The starting design was a 67-residue minibinder set against NusB, a transcription antitermination protein, from an unclassified Chloroflexota bacterium. All structures and binding outcomes here were computed, not measured.

Target: MSGPDGPRPARQRANEERVRSRRSGRRLALASVFEAEFGQRTADAILERHLATEGDPEVAALAREIVANVLAHRDTLDARIAVAAPQYPVVQLARMDRALLRCGLCEVLHSPATPARVAIAEWVELARTYSGEPMRRLMNGVLGRIARESNATRQDTAEAPGGSQWPARTSG

Starting design: MYAPTYKLEAYIDLDSGEFVPSPRYDKKSGKFVKAEKFTVVADNEEDALKLLRLEAAIQKDKEERRR

Structure prediction before any mutation:
């Protein structure tokens, strides 16, 4: 067993496990938000049923974060989507497509632990898998545009470095 | 008026995580291959299939974490 190569570093294995857990969390959030469209239960109630048998705290934490933020920010999320994709009114989207956009945009805007590039890539792949190529393209366009607008807004309001001084010292 | 509810059932092979048509007998082992039944409710067949695919992926995720 022990050879010159040795086992993989513990940090690398922990990273791979975290990535898998976070992907599970996203699928669980998507499933909960999508099922809620059929009016039987709320997304958070559906999620908690799934989590009753979930032993991975990373899965539970990300799924709860996304679902809670979708519920808290739905009107704002829908307004942002409507601006970014005016030819696709949110109420006319398929239920899966609406769920994908809401969850994906929510992670881009409200999950600071996830870099925007990572969130976009993950949700674009989920859109391809659970909806199809047209939704993959729409997701990429909408999330990409909104992420760029948020970055541009952040740059416009970036804190001025109050301690920056010109080299007009009196050394002498 | 009200819209009909669509109910769909499917089996997932507990060992592989794949959809199967039903629990099946394995003649070599003399046992039924375990399959978990999922039941989902949606507005139509297309949405029910999408929800089933998500449920199956969630179960497969759990199986992969056990490795």
């Amino acid at each position: 067993m022990s050879g010159p190569d040795g086992p993989r570093p513990a940090r690398q294995r922990a990273n791979e496990e975290r990535v898998r857990s976070r992907r599970s969390g996203r699928r669980l959030a998507l499933a909960s938000v999508f099922e809620a469209e059929f009016g039987q239960r709320t997304a958070d109630a559906i999620l908690e049923r799934h989590l009753a048998t979930e032993g991975d705290p990373e899965v539970a934490a990300l799924a709860r974060e996304i679902v809670a933020n979708v519920l808290a920010h739905r009107d704002t999320l829908d307004a942002r989507i409507a601006v970014a994709a005016p030819q696709y009114p949110v109420v006319q989207l398929a239920r899966m497509d609406r769920a994908l956009l809401r969850c994906g945009l929510c992670e881009v805007l409200h999950s600071p632990a996830t870099p925007a590039r990572v969130a976009i890539a993950e949700w674009v792949e989920l859109a391809r898998t659970y909806s199809g190529e047209p939704m993959r393209r729409l997701m990429n366009g909408v999330l990409g545009r909104i992420a760029r607008e948020s970055n541009a807004t952040r740059q416009d309001t970036a804190e001025a470095p109050g301690g920056s001084q010109w080299p007009a010292r009196t050394s002498g | 008026m009200y819209a009909p509810t669509y109910k769909l059932e499917a089996y997932i092979d507990l060992d592989s995580g794949e959809f199967v048509p039903s629990p099946r007998y394995d003649k070599k082992s003399g046992k039924f291959v375990k399959a978990e039944k999922f039941t989902v409710v949606a507005d139509n067949e297309e949405d029910a299939l999408k929800l089933l695919r998500l449920e199956a992926a969630i179960q497969k995720d759990k199986e992969e974490r056990r490795r």

The binder laid its helix across a largely helical face of NusB. At one end, binder A42, D43, D47, K50 and L51 gathered around the target's F34 and F38, with D43 also forming a salt bridge to target R95. In the middle, binder L54 rested against target L30, A31 and Y130, and binder I58 met target L28. The far end was polar: binder D61 engaged target S24 and R27, binder K62 hydrogen-bonded to target T53, and binder R65 paired with the target's acidic E54 and D56.

Each trial made two mutations in the binder and was compared with the baseline, the best design up to that point.

## Trial 1: A42F and I58F

A42F with I58F was predicted to impair binding severely. Binder F42 still met target F38, while F58 reached beyond target L28 to S24 and V59. The pose shifted, and binder D43 lost its packing against target F38. One or both rings may have been too bulky for the original fit.

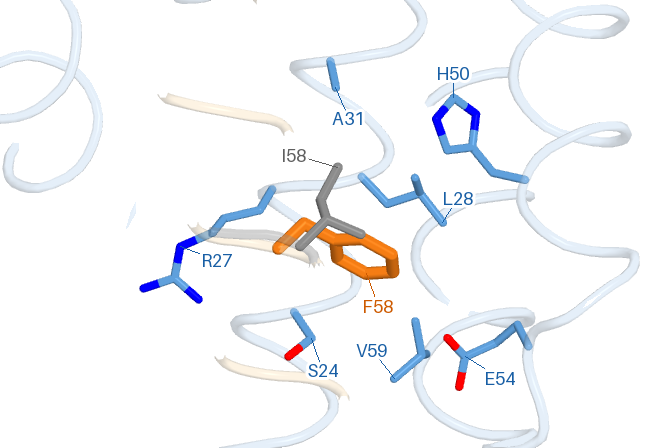
Binder I58F near target S24, L28 and V59, with the old side chain in gray, the new one in orange and target residues in blue. Here and below, any dashes link polar atoms that lie close in one sampled model; the description keeps to bonds found in a majority of the models.

## Trial 2: P4V and A57E

P4V and A57E were predicted to be tolerated, with no real gain. Neither proline nor valine at binder loop position 4 held a steady contact. In the helix, A57 had only grazed target R27 and Y130, and the longer glutamate settled against Y130, though binder L54 lost touch with target L30. The baseline was unchanged.

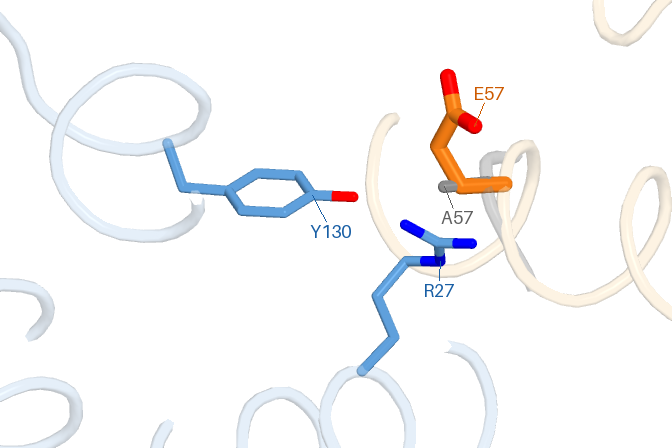
Binder A57E beside target R27 and Y130.

## Trial 3: D47S and A57Y

Combining D47S with A57Y gave a far poorer predicted binder. Serine kept the aspartate's contacts with target F34 and F38, and tyrosine leaned against target R27, so the contacts do not explain the drop. Losing the charge at 47 or adding bulk at 57 could have been responsible.

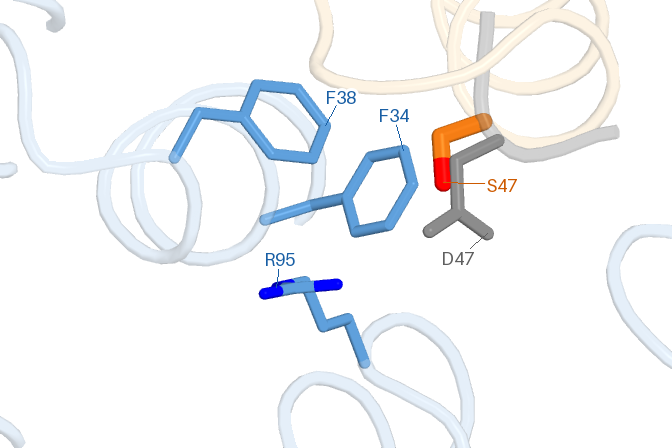
Binder D47S with target F34, F38 and R95.

## Trial 4: A42E and D47S

A42E together with D47S was predicted to be highly damaging. The variant could not be placed reliably on the target. Both original residues had touched target F38, and a charged glutamate at strand position 42 may suit that ring poorly. D47S had now appeared in two large setbacks, though never alone.

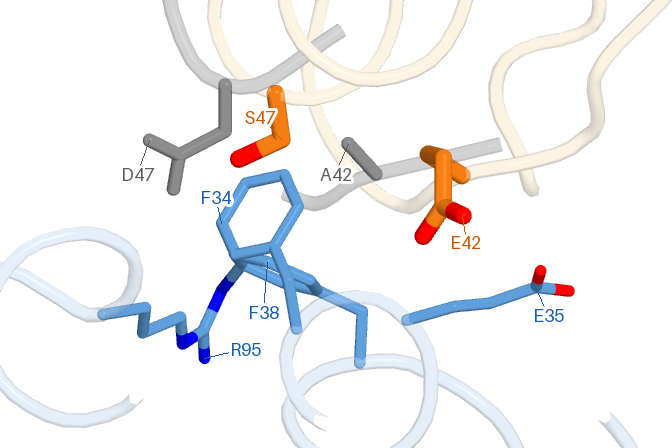
Binder D47S and A42E near target F34, E35, F38 and R95.

## Trial 5: D43W and I58L

D43W and I58L left predicted binding about the same. Tryptophan gave up the salt bridge to target R95 but lay against both R95 and F38, and hydrogen-bonded to the backbone of target E37. Leucine at 58 kept target L28 and added R27. Packing apparently could stand in for charge at loop position 43, but the pair was not kept.

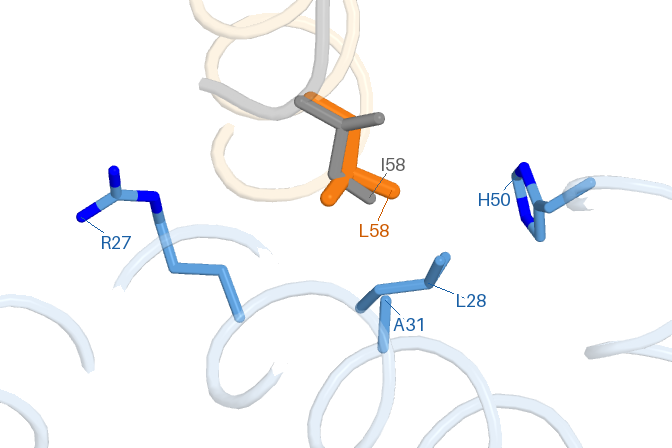
Binder I58L beside target R27 and L28.

## Trial 6: D47W and R65K

The pairing of D47W and R65K was predicted to destabilize the complex greatly. Tryptophan extended past target F34 and F38 to A94 and M96, while binder K50 lost its own contact with M96. Lysine at 65 kept the salt bridge to target D56 but dropped arginine's links to S24, E54 and V59. The large ring may have crowded its neighbor, although either mutation could have carried the cost.

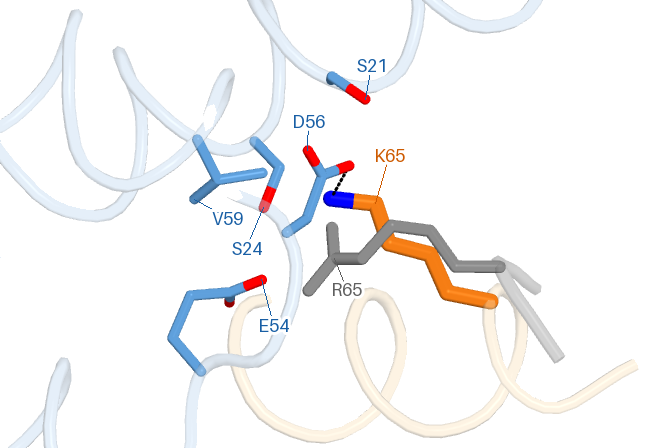
Binder R65K among target S24, E54, D56 and V59.

## Trial 7: L54Y and D61E

L54Y with D61E was predicted to diminish binding sharply, and no trustworthy pose emerged. Binder L54 had sat against target L30, A31 and Y130, where a tyrosine would need room for both a ring and a hydroxyl. Glutamate at 61 kept the charge, but its extra length may have upset the bonds to target S24 and R27.

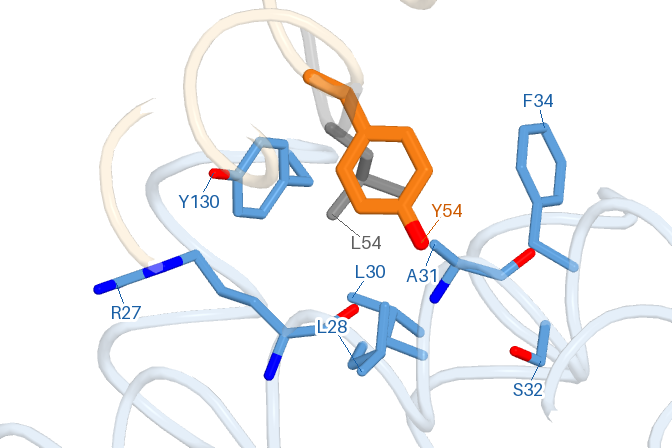
Binder L54Y, with the variant laid onto the earlier design's pose, near target L30, A31 and Y130.

## Trial 8: D43G and L51T

The variant carrying D43G and L51T was a poorer predicted binder. Glycine lost the salt bridge to target R95 and scarcely reached F38. Where binder L51 had pressed against target F34 and E35, threonine only brushed F34 and F38. Both smaller residues probably left the target's aromatic patch less well covered.

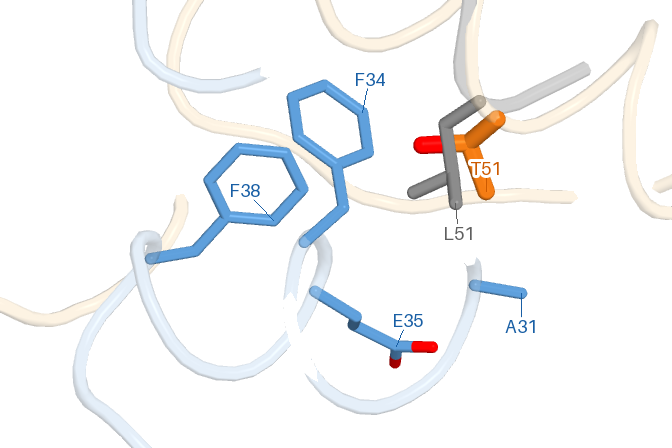
Binder L51T facing target F34, E35 and F38.

## Trial 9: D43M and R65Q

D43M and R65Q were predicted to improve binding, and both entered the baseline. Methionine replaced the salt bridge to target R95 with packing against R95 and F38, and binder L51 gained F38 too. Glutamine traded arginine's salt bridges for a hydrogen bond to target E54, while binder E55 lost its bond to target H50. A flexible, nonpolar side chain plausibly suited the phenyl ring and the arginine's hydrocarbon stem, but the credit cannot be divided between the mutations.

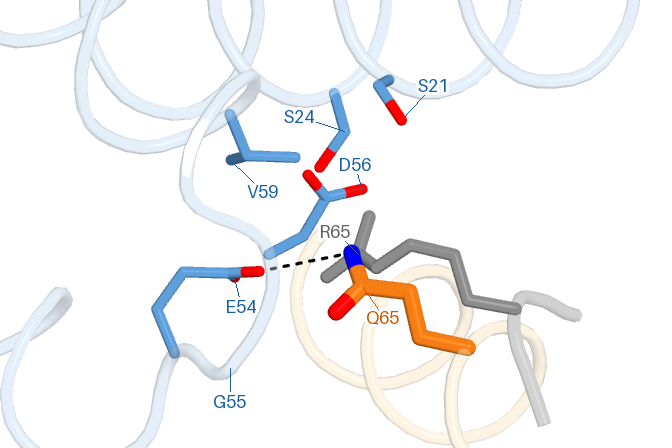
Binder R65Q near target S24, E54, D56 and V59.

## Trial 10: I58E and K62L

Predicted binding fell steeply with I58E and K62L, and the binder's placement became uncertain. In the baseline, I58 lay against target R27 and L28, and K62 hydrogen-bonded to target T53 and the backbone of H50. The mutations put a charge where nonpolar packing had been and removed a hydrogen-bond donor, either of which could have been costly.

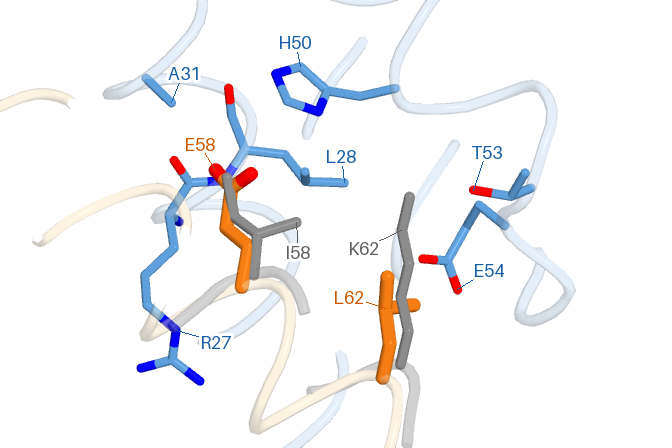
Binder I58E and K62L, with the variant laid onto the earlier design's pose, near target R27, L28, H50 and T53.

## Trial 11: P4F and L54F

P4F plus L54F was predicted to impair binding heavily. In this baseline binder P4 rested on target F38 and Q40, and phenylalanine held neither contact. Binder F54 kept leucine's partners and added target R27, F34 and M96, while binder I58 moved from target R27 toward H50. Touching more of the target did not mean fitting better. As with tyrosine, a ring at 54 may have been too large, though the lost loop contacts could also have mattered.

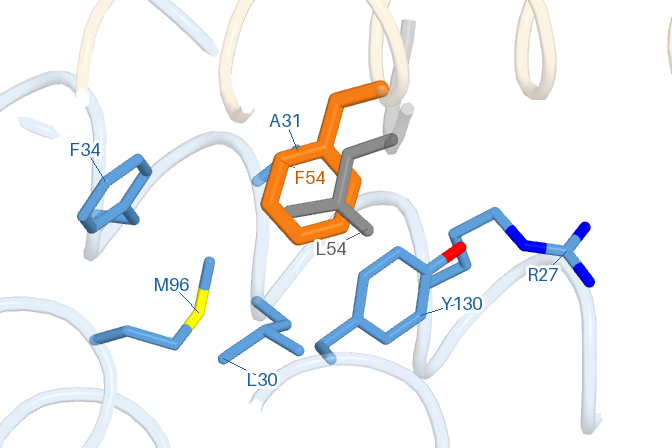
Binder L54F among target R27, L30, A31, F34, M96 and Y130.

## Trial 12: A3G and N44A

A3G and N44A were predicted to diminish binding. Binder A3 and N44 had made only glancing contact with target Q40 and R95, respectively, and their replacements made no steady contact. Binder P4 also came away from target F38 and Q40, and binder R53 from target Y130. These loop mutations may have acted indirectly, by altering how their neighbors sat.

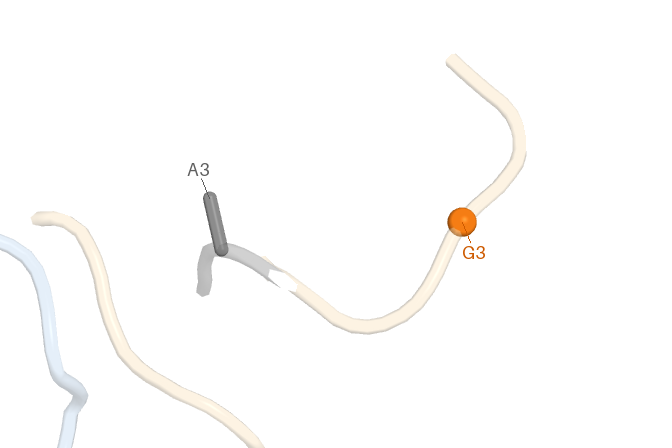
Binder A3G, with the old binder laid onto the new pose and no target residue close enough to draw.

## Trial 13: D47L and K50F

Introducing D47L and K50F was predicted to be very damaging, leaving no dependable pose. Binder D47 had touched target F34 and F38 and, in this baseline, formed a salt bridge with R95. Binder K50 had lain along target F34 and M96. Extra hydrophobicity might seem to suit those surfaces, but leucine could not pair with R95, and a rigid ring may have fitted less well than lysine's flexible chain.

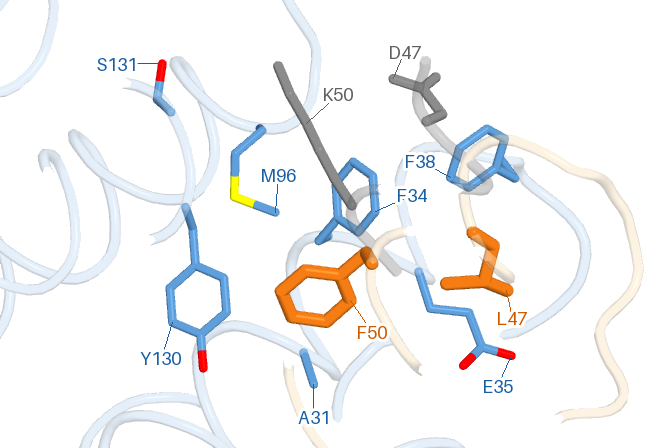
Binder K50F and D47L near target F34, F38 and M96.

## Trial 14: A3G and L52I

A3G, this time with L52I, was predicted to boost binding, and the pair joined the baseline. Glycine skimmed target F38 as well as Q40, and binder L54 gained contact with target R27. Neither residue at helix position 52 touched the target steadily, so any effect there was presumably indirect, and the contacts explain little of the gain. Since A3G appeared in both trials, the contrast with trial 12 pointed to its partners, N44A and L52I.

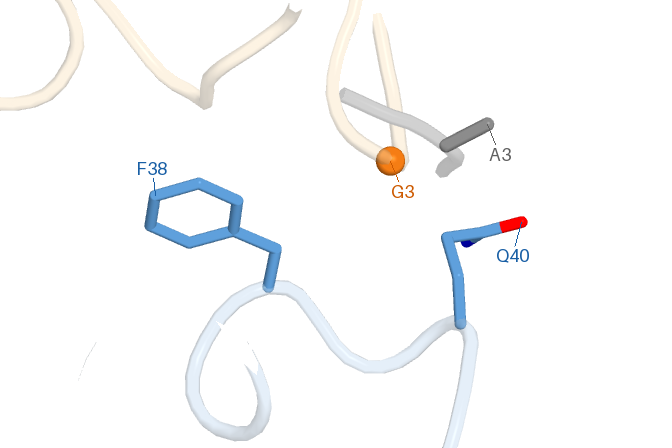
Binder A3G near target F38 and Q40.

## Trial 15: V41Y and L54V

V41Y and L54V made little difference to predicted binding and were not adopted. Tyrosine at strand position 41 remained at the fringe of target F38, like the valine before it. Valine at 54 kept target A31 and Y130 but let go of R27 and L30. This site seemed to accept a smaller aliphatic residue more readily than an aromatic one.

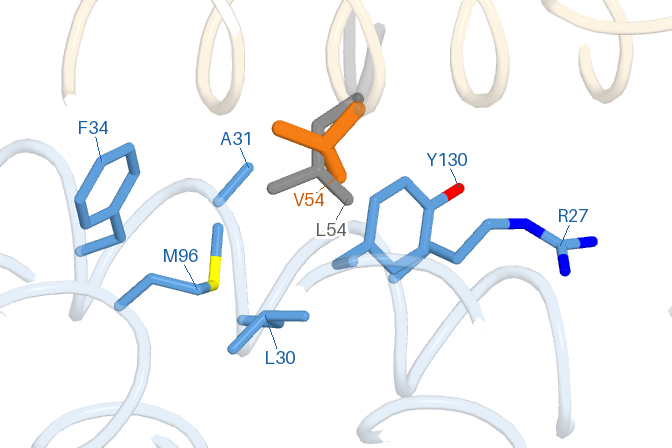
Binder L54V with target R27, L30, A31 and Y130.

## Trial 16: A42P and E46L

With A42P and E46L, the design became a much poorer predicted binder. Proline barely reached target F38, and leucine lost the glutamate's faint contact with target A94. Binder P4 parted from target F38 and Q40, and binder L54 from target R27. Proline lacks a backbone NH and often disrupts strands, so it may have distorted this edge of the interface.

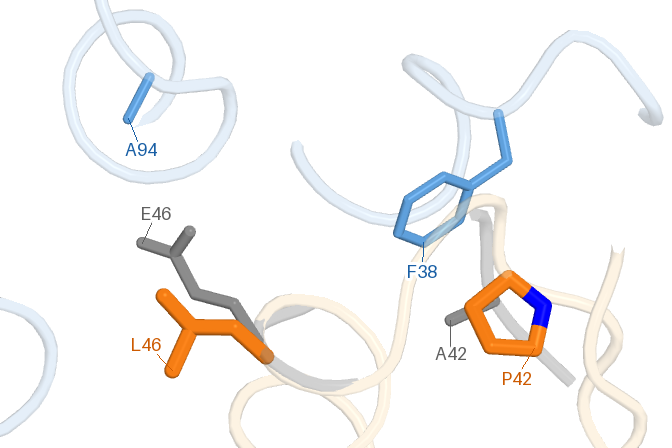
Binder A42P and E46L near target F38 and A94.

## Trial 17: N44R and Q65E

N44R and Q65E were predicted to destabilize the complex substantially. Arginine, like asparagine, only grazed target R95, but brought a like charge toward it. Binder Q65 had been in loose contact with the target's acidic E54 and D56, and glutamate placed a negative charge beside both. Repulsion was a likely contributor, and binder P4 and L54 lost the same contacts as in trial 16.

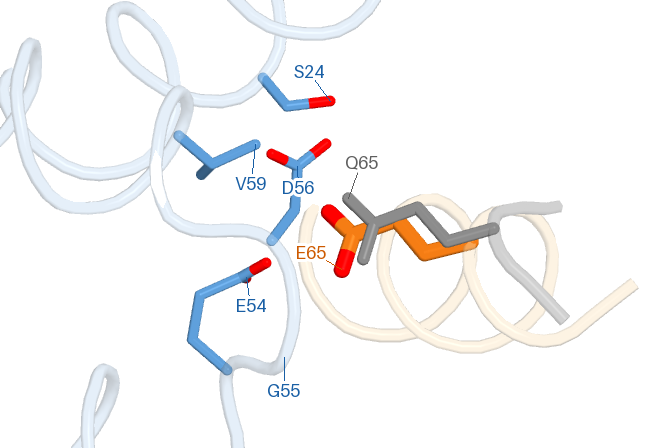
Binder Q65E beside target E54 and D56.

## Trial 18: D47E and I58L

The conservative pair D47E and I58L was predicted to be tolerated, without displacing the baseline. Glutamate preserved the contacts with target F34 and F38 and the salt bridge to R95, and also lay against that arginine. Leucine matched isoleucine's contacts with target R27 and L28, though binder L54 slipped from R27 and binder K62 lost its bond to the backbone of target H50. This was the only replacement at 47 to keep the charge and the only one to avoid a large predicted loss, suggesting that an acid mattered there.

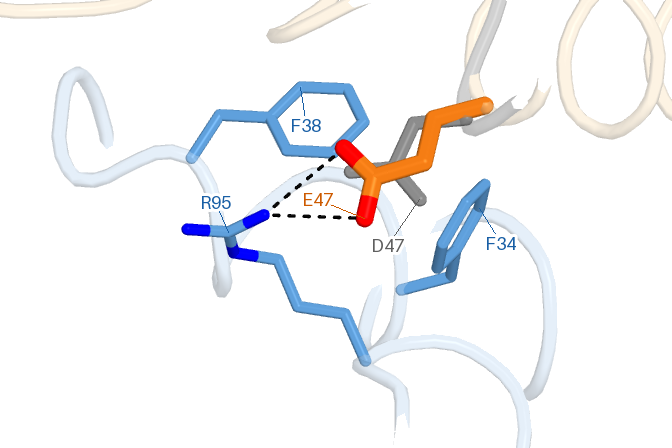
Binder D47E with target F34, F38 and R95.

## Trial 19: A42F and L51I

A42F alongside L51I was predicted to impair binding greatly. Phenylalanine lost alanine's contact with target F38, and isoleucine kept target F34 and F38 but not E35. Binder V41 moved onto target F38 and Q40 in place of P4, binder F19 met target E35, and binder M43 lost target R95. The rearrangement suggested, as in trial 1, that position 42 had little room for a ring, although isoleucine's branching may also have contributed.

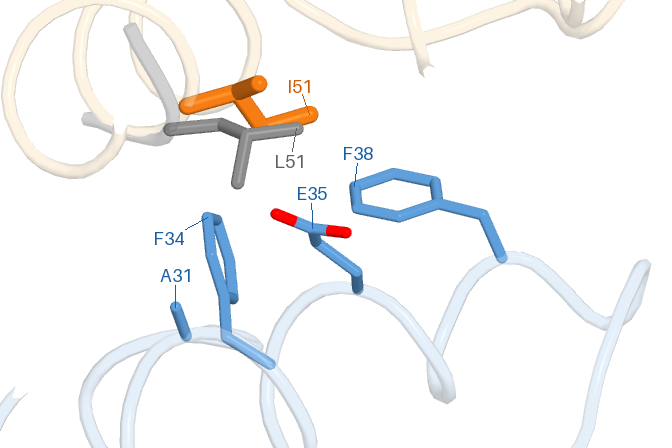
Binder L51I near target A31, F34, E35 and F38.

## The final design

The best design was the baseline from trial 14, carrying A3G, D43M, L52I and R65Q. It was a better predicted binder than the starting design, and its interface was modelled with confidence.

Final design: MYGPTYKLEAYIDLDSGEFVPSPRYDKKSGKFVKAEKFTVVAMNEEDALKLIRLEAAIQKDKEEQRR

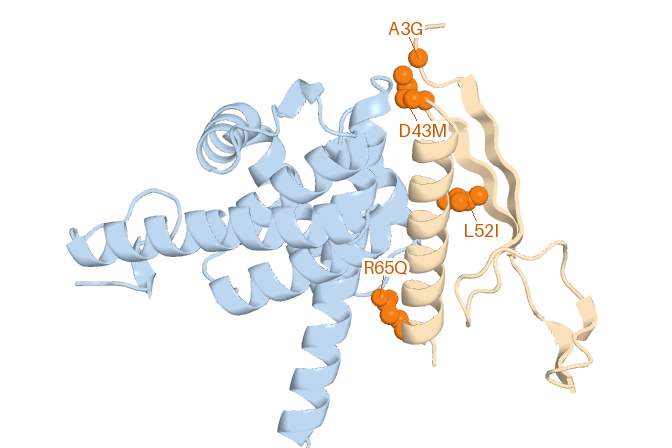
The whole final complex, with the target in pale blue, the binder in pale orange and the side chains that differ from the start as orange spheres.

## What this target wants

Because mutations came in pairs, the preferences at single positions are inferences. Around target F34 and F38, the predictions favor close packing from a small alanine at binder position 42, leucine at 51 and lysine at 50, with P4 resting at the edge. They favor a sizeable, largely nonpolar residue at 43, preferably methionine, and aspartate or glutamate at 47 to pair with target R95.

In the middle of the helix, the predictions favor aliphatic side chains: leucine or valine at binder position 54, against target A31 and Y130, and isoleucine or leucine at 58, against target R27 and L28. At the polar end, they favor keeping binder D61 for target S24 and R27, and binder K62 for target H50 and T53. Neutral glutamine served at 65, so salt bridges there appeared dispensable.

The predictions argue against aromatic rings at binder positions 42, 50, 54 and 58, proline at 42, and glutamate at 42 or 58. They also disfavor removing the acid at 47, stripping the side chain from 43, putting threonine or isoleucine at 51, and placing a negative charge at 65 beside target E54 and D56. Overall, they favor side chains that match the available space and local charge over those that simply touch more of the target.